# Learning a Binding Surface Step by Step: DUF3846 Domain-Containing Protein

The target is a DUF3846 domain-containing protein.

Target sequence: MIHLFISDTGQAHFVATHDETLSALQTMVDGLIEYHPCVNALQGLDCWVNEEAGFRPEFFTNYVASYETNLPLRGSAVFSRSNEQGETIGLTDDDIKTITDLMDVSEGLAAPEYQKYLHNNRADKPDLSWIREFHDRRKEEYREANVLR

Starting minibinder sequence: MERTEEEERIDRELLAKLAEVKEAYKKIVEEGASPEAMEEKRRLVFEATKISDELEMRLRARR

Modelled complex:
């Protein structure tokens, strides 16, 4: 299934997942997840953020997530779709088209895992390590900015 | 751009206050899911968010 990952630095990526949806969402937001419904341009989608983002000073305001939910949300955000049973099913083809029309997320600018998924449609399970590295880098950058004195 | 000693002191005080709010949050989480505990958890998250927003604003002003 495909999700939209938007970092708190404004970079948008389509991310493929196969199994363990909860673990994948937690990796993408770097912690336990909190649900918010999208009510604006992405109406009908789920927005997942870190439920303890207020305690993460290295997180920035996520302007897309904040606009879509009308809440002051921080950190990375994941946008996806659920069925009527509340199970995450990923973005539909129509959802992907809507998103690419709104954000200029071209296929050439998609996340490395999304590009790998498109080229190798029967290929390996998606790897979220680049998102973990992004979050680790943000923590290190914050520590350096506050220690270099 | 490097911080002055005063800027560094302010940032340390904000981080210390954030740590205090985080400890209070951990204790409320341990107390369970009563309506009062849930409301206090939301209040503590909101307070932490204000401190983190100020730290973000100060960091952006130096960069």

All the structures and binding outcomes below are computed predictions; none has been measured in an experiment.

## 1. p.Leu18Lys

Q: Leu18 sits in the binder's first helix, where it packs against target Phe55 and Pro57. What happens when the mutation p.Leu18Lys puts a charged chain there?

A: Predicted affinity falls sharply, and the parent sequence stays as it was. The model no longer settles on a reliable placement for the binder, so no new contacts can be read. A likely reason is that lysine's charge is a poor match for a greasy contact with phenylalanine and proline.

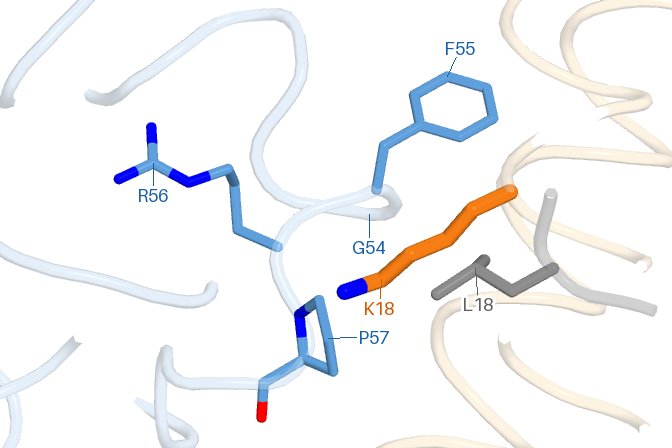
Close-up of p.Leu18Lys laid onto the earlier design's pose, with the old side chain gray, the new one orange and target residues Gly54, Phe55, Arg56 and Pro57 blue. Only one of the repeated predictions is pictured each time, with dashes for its possible hydrogen bonds; the discussion ignores those that don't recur across predictions.

## 2. p.Glu56Met

Q: Glu56, in the binder's second helix, packs on target Phe60, hydrogen-bonds to the backbone of target Thr61 and forms a salt bridge with target Arg74. Can an uncharged methionine replace it through p.Glu56Met?

A: The variant ranks far lower than the parent sequence, which is kept. Its predicted pose is not dependable enough to show what Met56 touches. Methionine is fairly long but has no negative charge, so losing the partner for Arg74 probably matters.

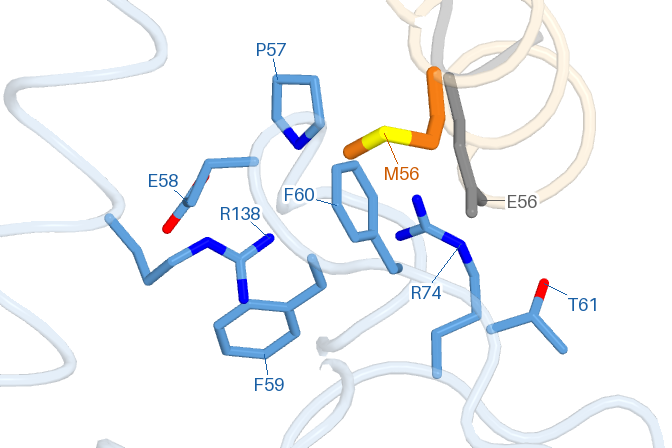
Close-up of p.Glu56Met laid onto the earlier design's pose, with target residues including Phe60, Thr61 and Arg74.

## 3. p.Leu44Ile

Q: Leu44 lies in the second helix and only grazes target Phe55. Does p.Leu44Ile, a swap between two greasy side chains of equal size, make any difference?

A: Predicted binding is reduced, plainly though not drastically, and the mutation is dropped. The model gives no trustworthy placement for Ile44. So slight a contact in the parent sequence doesn't explain the loss.

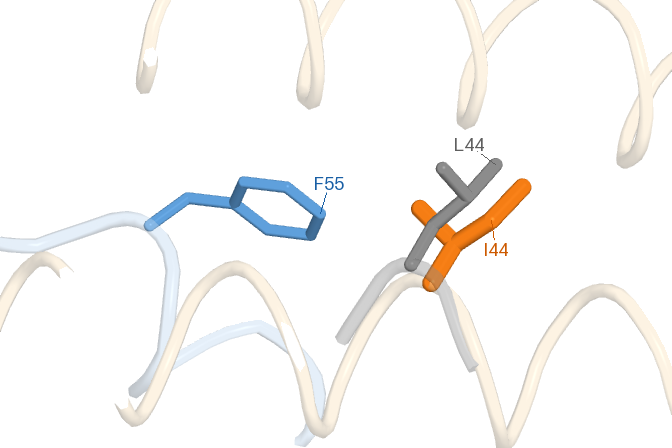
Close-up of p.Leu44Ile beside target Phe55.

## 4. p.Val45Ala

Q: Val45, one residue further along the second helix, packs on target Phe55. What does p.Val45Ala do by trimming that side chain?

A: Predicted binding is essentially unchanged, so the parent sequence remains in place. Ala45 makes only a faint contact with Phe55, while binder Leu15 now packs on target Pro57. Alanine is smaller, which fits the weaker contact; valine's packing here seems to contribute little.

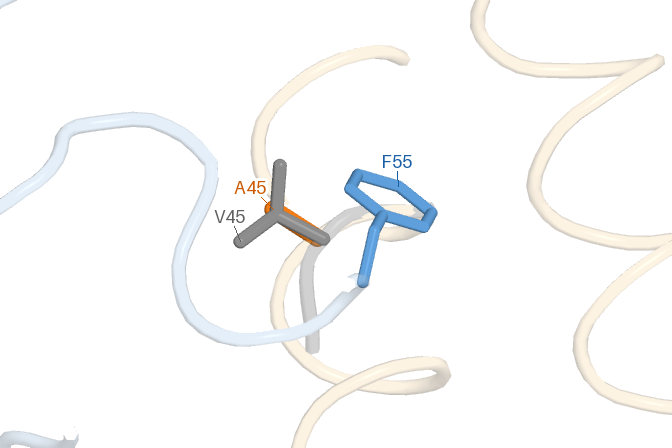
Close-up of p.Val45Ala beside target Phe55.

## 5. p.Arg60Asn

Q: Arg60, near the end of the second helix, packs its long side chain on target Phe60. Is that contact needed, or can p.Arg60Asn shorten it?

A: The variant ranks about level with the parent sequence and is not carried forward. Asn60 holds no lasting contact with the target, and Leu15 again gains packing on target Pro57. Asparagine is much shorter, which may explain the lost contact, and the flat result suggests that this contact is dispensable.

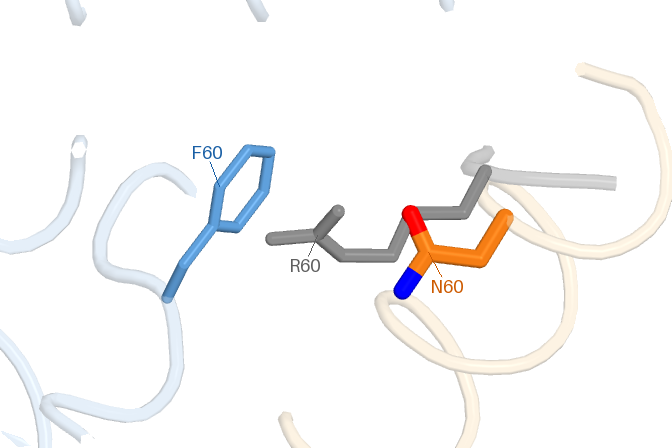
Close-up of p.Arg60Asn beside target Phe60.

## 6. p.Asp53Phe

Q: Asp53 is in the second helix, where it forms a salt bridge with target Arg74. What follows when p.Asp53Phe exchanges that charge for a large aromatic ring?

A: Predicted affinity rises by a large margin, and p.Asp53Phe joins the parent sequence. Phe53 itself only brushes target Thr61 and Arg74. Elsewhere, Leu15 packs on target Pro57, and Ser52 packs on Arg74 and hydrogen-bonds to it through its own backbone. These contacts don't fully explain so large a gain: the Leu15 contact also appeared in two steps that changed nothing.

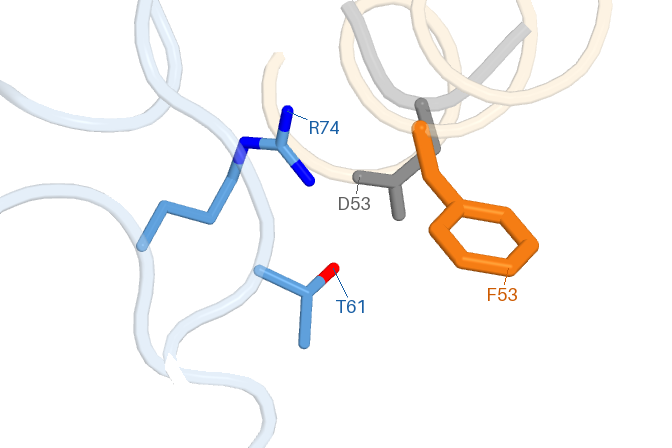
Close-up of p.Asp53Phe beside target Thr61 and Arg74.

## 7. p.Val21Ile

Q: Val21, in the first helix, packs on target Phe55. Would the slightly larger greasy side chain of p.Val21Ile do the same job?

A: It ranks far lower, leaving the parent sequence, now with Phe53, unchanged. No reliable pose emerges for Ile21. The two residues share the same character, so the extra bulk may be what is poorly tolerated, though the contacts can't confirm it.

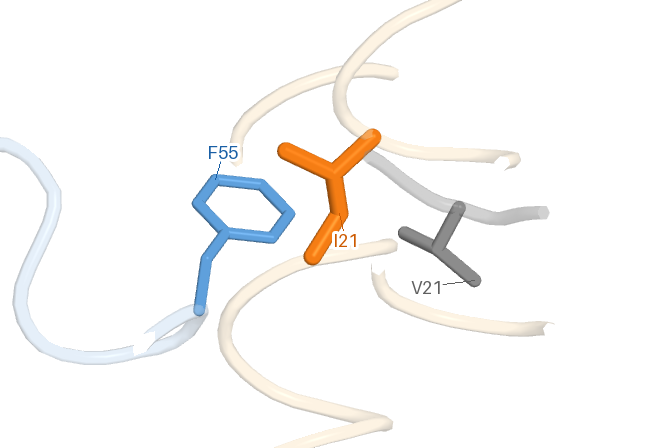
Close-up of p.Val21Ile laid onto the earlier design's pose, beside target Phe55.

## 8. p.Leu59Lys

Q: Leu59, in the second helix, packs between target Phe60 and Tyr142. Can p.Leu59Lys place a positive charge beside those two rings?

A: Predicted binding is strongly reduced, and the mutation is set aside. The model can't place this variant with confidence. Exchanging a greasy side chain for a charged one probably costs the packing against the two aromatic residues.

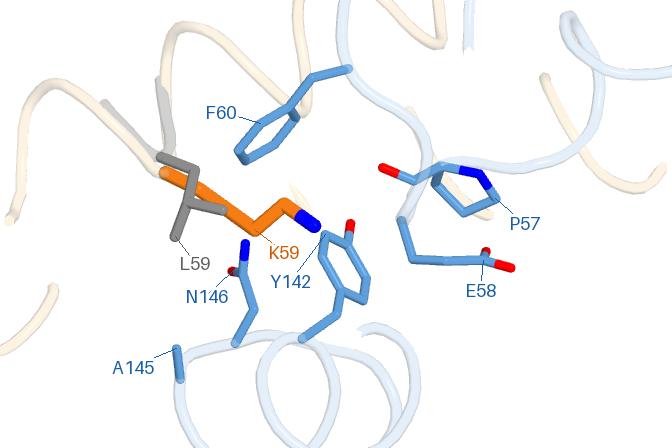
Close-up of p.Leu59Lys laid onto the earlier design's pose, with target residues including Phe60, Tyr142 and Asn146.

## 9. p.Val45Lys

Q: Position 45 returns, with Val45 still packing on target Phe55. This time p.Val45Lys offers a long, positively charged side chain; what does it find?

A: The variant ranks higher, a plain gain, and becomes the new parent sequence. Lys45 keeps the packing on Phe55, forms a salt bridge with target Glu34 and hydrogen-bonds to the backbone of target Glu51. Binder Thr49 also packs on target Arg74. The opposite charges of Lys45 and Glu34 offer a likely reason for the improvement.

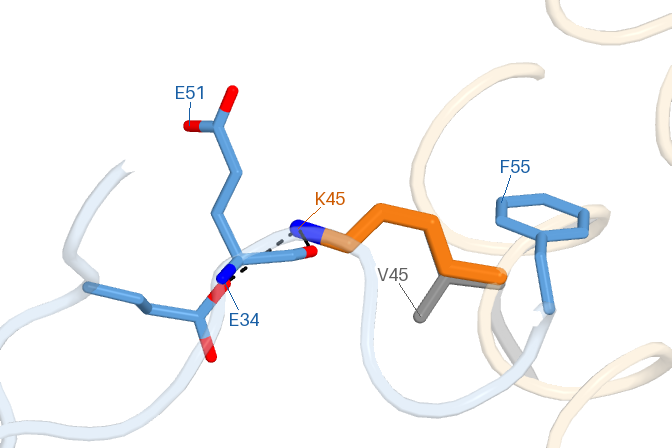
Close-up of p.Val45Lys beside target Glu34, Glu51 and Phe55.

## 10. p.Lys22Gln

Q: Lys22, in the first helix, packs on target Phe55. Does its positive charge matter, given that p.Lys22Gln removes it but keeps a polar side chain?

A: Predicted binding is unchanged to within a small margin, so Lys22 stays. Gln22 packs on Phe55 just as lysine did. The charge therefore seems unimportant here, in keeping with a contact made by packing alone.

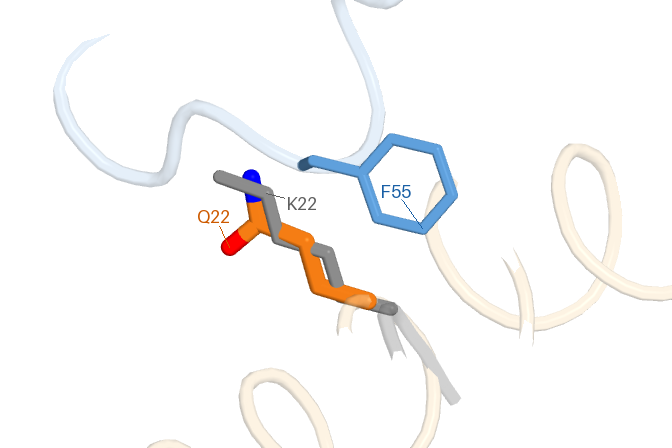
Close-up of p.Lys22Gln beside target Phe55.

## 11. p.Tyr25His

Q: Tyr25, also in the first helix, packs on target Glu52 and Phe55. Is p.Tyr25His, which keeps an aromatic ring but a smaller and more polar one, a fair substitute?

A: Predicted affinity falls a long way, and the parent sequence keeps its tyrosine. The pose becomes too uncertain to assign contacts to His25. The smaller, more polar ring probably packs less well on Phe55, so being aromatic doesn't appear to be enough.

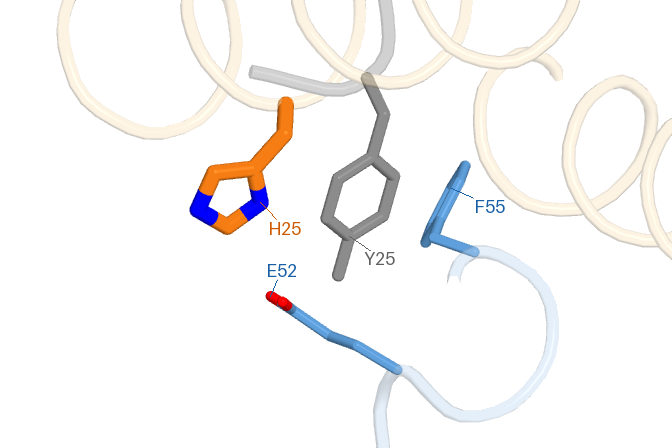
Close-up of p.Tyr25His laid onto the earlier design's pose, beside target Glu52 and Phe55.

## 12. p.Phe46Arg

Q: Phe46 is in the second helix and makes only marginal contact with target Pro72. What does p.Phe46Arg change by putting a charged side chain there?

A: Very little: the variant ranks about the same, and the mutation isn't adopted. Arg46 has no stable contact with the target, and Thr49 loses its packing on target Arg74. Since Phe46 touched so little to begin with, a small effect is unsurprising.

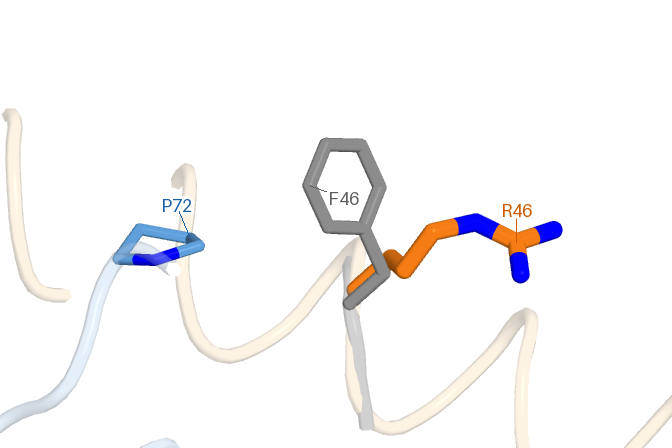
Close-up of p.Phe46Arg beside target Pro72.

## 13. p.Leu18Tyr

Q: Leu18 still packs on target Phe55 and Pro57. Could p.Leu18Tyr, with a larger ring and a hydroxyl group, make more of this spot?

A: It ranks lower, and leucine is retained. Yet Tyr18 gains contacts: it packs on target Gly54, Phe55 and Pro57 and hydrogen-bonds to the backbone of Gly54, Phe55 and Arg56, while Tyr25 gains a hydrogen bond to target Glu52. In exchange, packing is lost between Arg3 and target Asn146 and between Leu15 and target Pro57. Tyrosine's extra size may disturb these neighbors, but the contact list alone doesn't settle it.

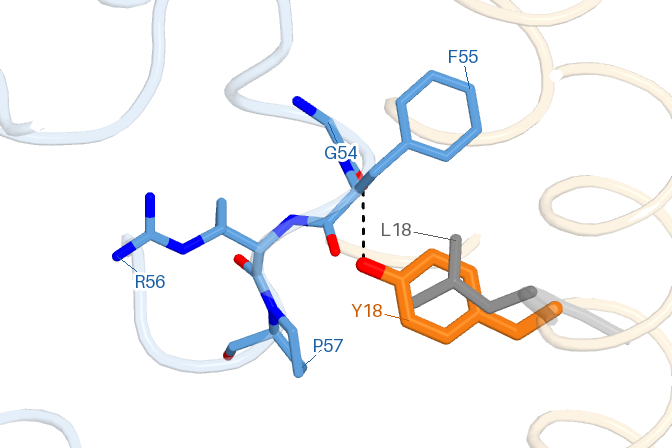
Close-up of p.Leu18Tyr beside target Gly54, Phe55, Arg56 and Pro57.

## 14. p.Leu18Ile

Q: With Leu18 in the same contacts, p.Leu18Ile keeps both size and greasiness and alters only the branching. Is that close enough?

A: Predicted binding is greatly reduced, and the parent sequence is kept. No dependable placement is found for Ile18. Because size and polarity are matched, side-chain shape is the likely difference.

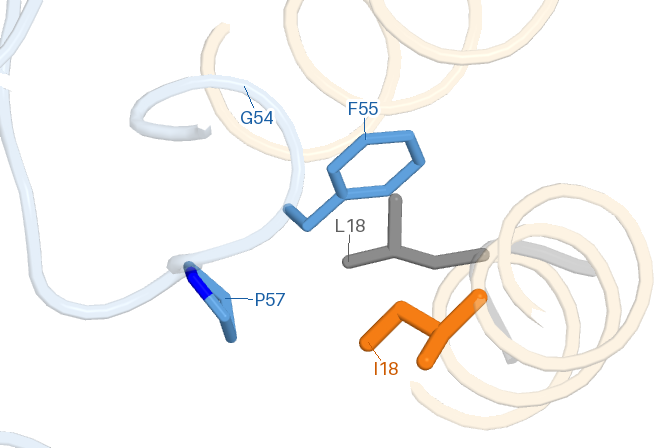
Close-up of p.Leu18Ile laid onto the earlier design's pose, beside target Gly54, Phe55 and Pro57.

## 15. p.Glu56Ile

Q: In the current parent sequence, Glu56 packs on target Phe60 and Thr61, hydrogen-bonds to Thr61 and its backbone, and holds its salt bridge with target Arg74. What does the greasy, branched p.Glu56Ile do?

A: The variant ranks far lower and goes no further. Its pose can't be trusted, so Ile56 has no contacts to report. Isoleucine can neither pair with Arg74's charge nor hydrogen-bond through its side chain, a probable cause of the drop.

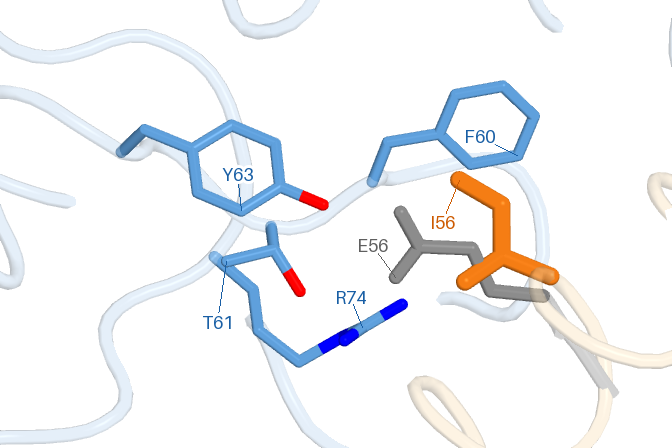
Close-up of p.Glu56Ile laid onto the earlier design's pose, beside target Phe60, Thr61, Tyr63 and Arg74.

## 16. p.Glu56Asp

Q: Against the same Glu56 contacts with target Phe60, Thr61 and Arg74, p.Glu56Asp keeps the negative charge on a shorter side chain. Is charge alone sufficient?

A: Apparently not, as predicted affinity falls steeply and glutamate remains. The model offers no confident arrangement for Asp56. With the charge preserved, the shorter reach is the likeliest problem.

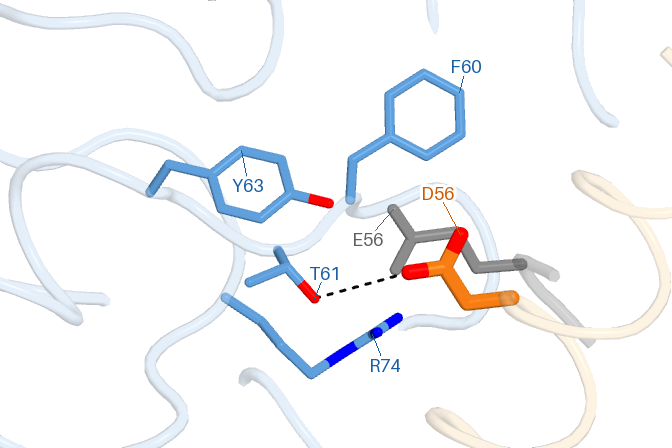
Close-up of p.Glu56Asp beside target Phe60, Thr61, Tyr63 and Arg74.

## 17. p.Glu56Phe

Q: Glu56 packs on target Phe60 as well as making its polar contacts with Thr61 and Arg74. Can p.Glu56Phe make up for those with an aromatic ring?

A: Predicted binding is much reduced, and the parent sequence stands. Phe56 has no reliably predicted contacts. Its ring carries no charge to pair with Arg74, which probably outweighs any packing it could offer.

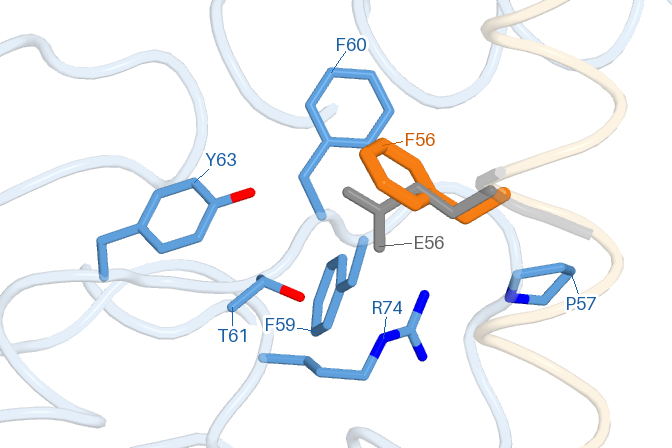
Close-up of p.Glu56Phe with target residues including Phe60, Thr61, Tyr63 and Arg74.

## The final design

The best design carries two mutations, p.Asp53Phe and p.Val45Lys, and ranks far higher than the starting sequence in the predictions.

Final sequence: MERTEEEERIDRELLAKLAEVKEAYKKIVEEGASPEAMEEKRRLKFEATKISFELEMRLRARR

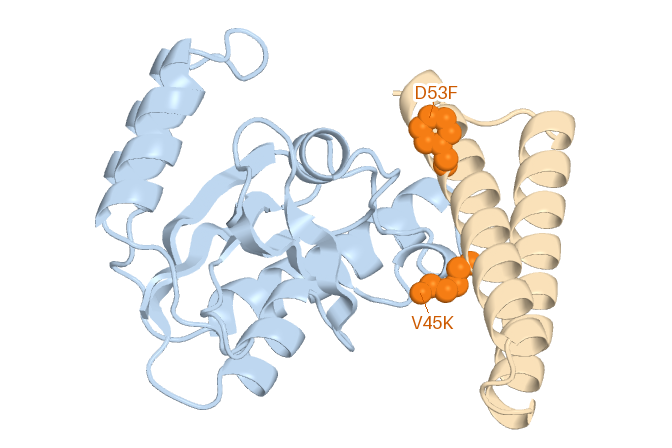
The whole final complex, with the target pale blue, the binder pale orange and the side chains that differ from the start shown as orange spheres.

## What this target wants from a binder

The predictions favor a greasy patch on the first helix facing target Phe55 and Pro57. Leucine is the best residue tried at position 18, where lysine, isoleucine and tyrosine all rank lower. Valine at 21 and tyrosine at 25 are also favored, though each was tested against only one alternative.

On the second helix, position 56 calls for glutamate, with both its charge and its length: methionine, isoleucine, aspartate and phenylalanine all fare far worse beside target Thr61 and Arg74. Position 59 favors leucine over lysine against target Phe60 and Tyr142. Position 45 tolerates alanine but gains from lysine, which can reach target Glu34. Phenylalanine is strongly favored over aspartate at 53, for reasons the contacts leave open.

Positions 22, 46 and 60 each accepted the one change tried, so they look more forgiving. What to avoid is charge in the greasy contacts at 18 and 59, and the loss or shortening of the acid at 56. Similar-looking swaps also deserve caution, since isoleucine did poorly at 18, 21 and 44. Finally, more contacts need not mean stronger predicted binding, as tyrosine at 18 shows.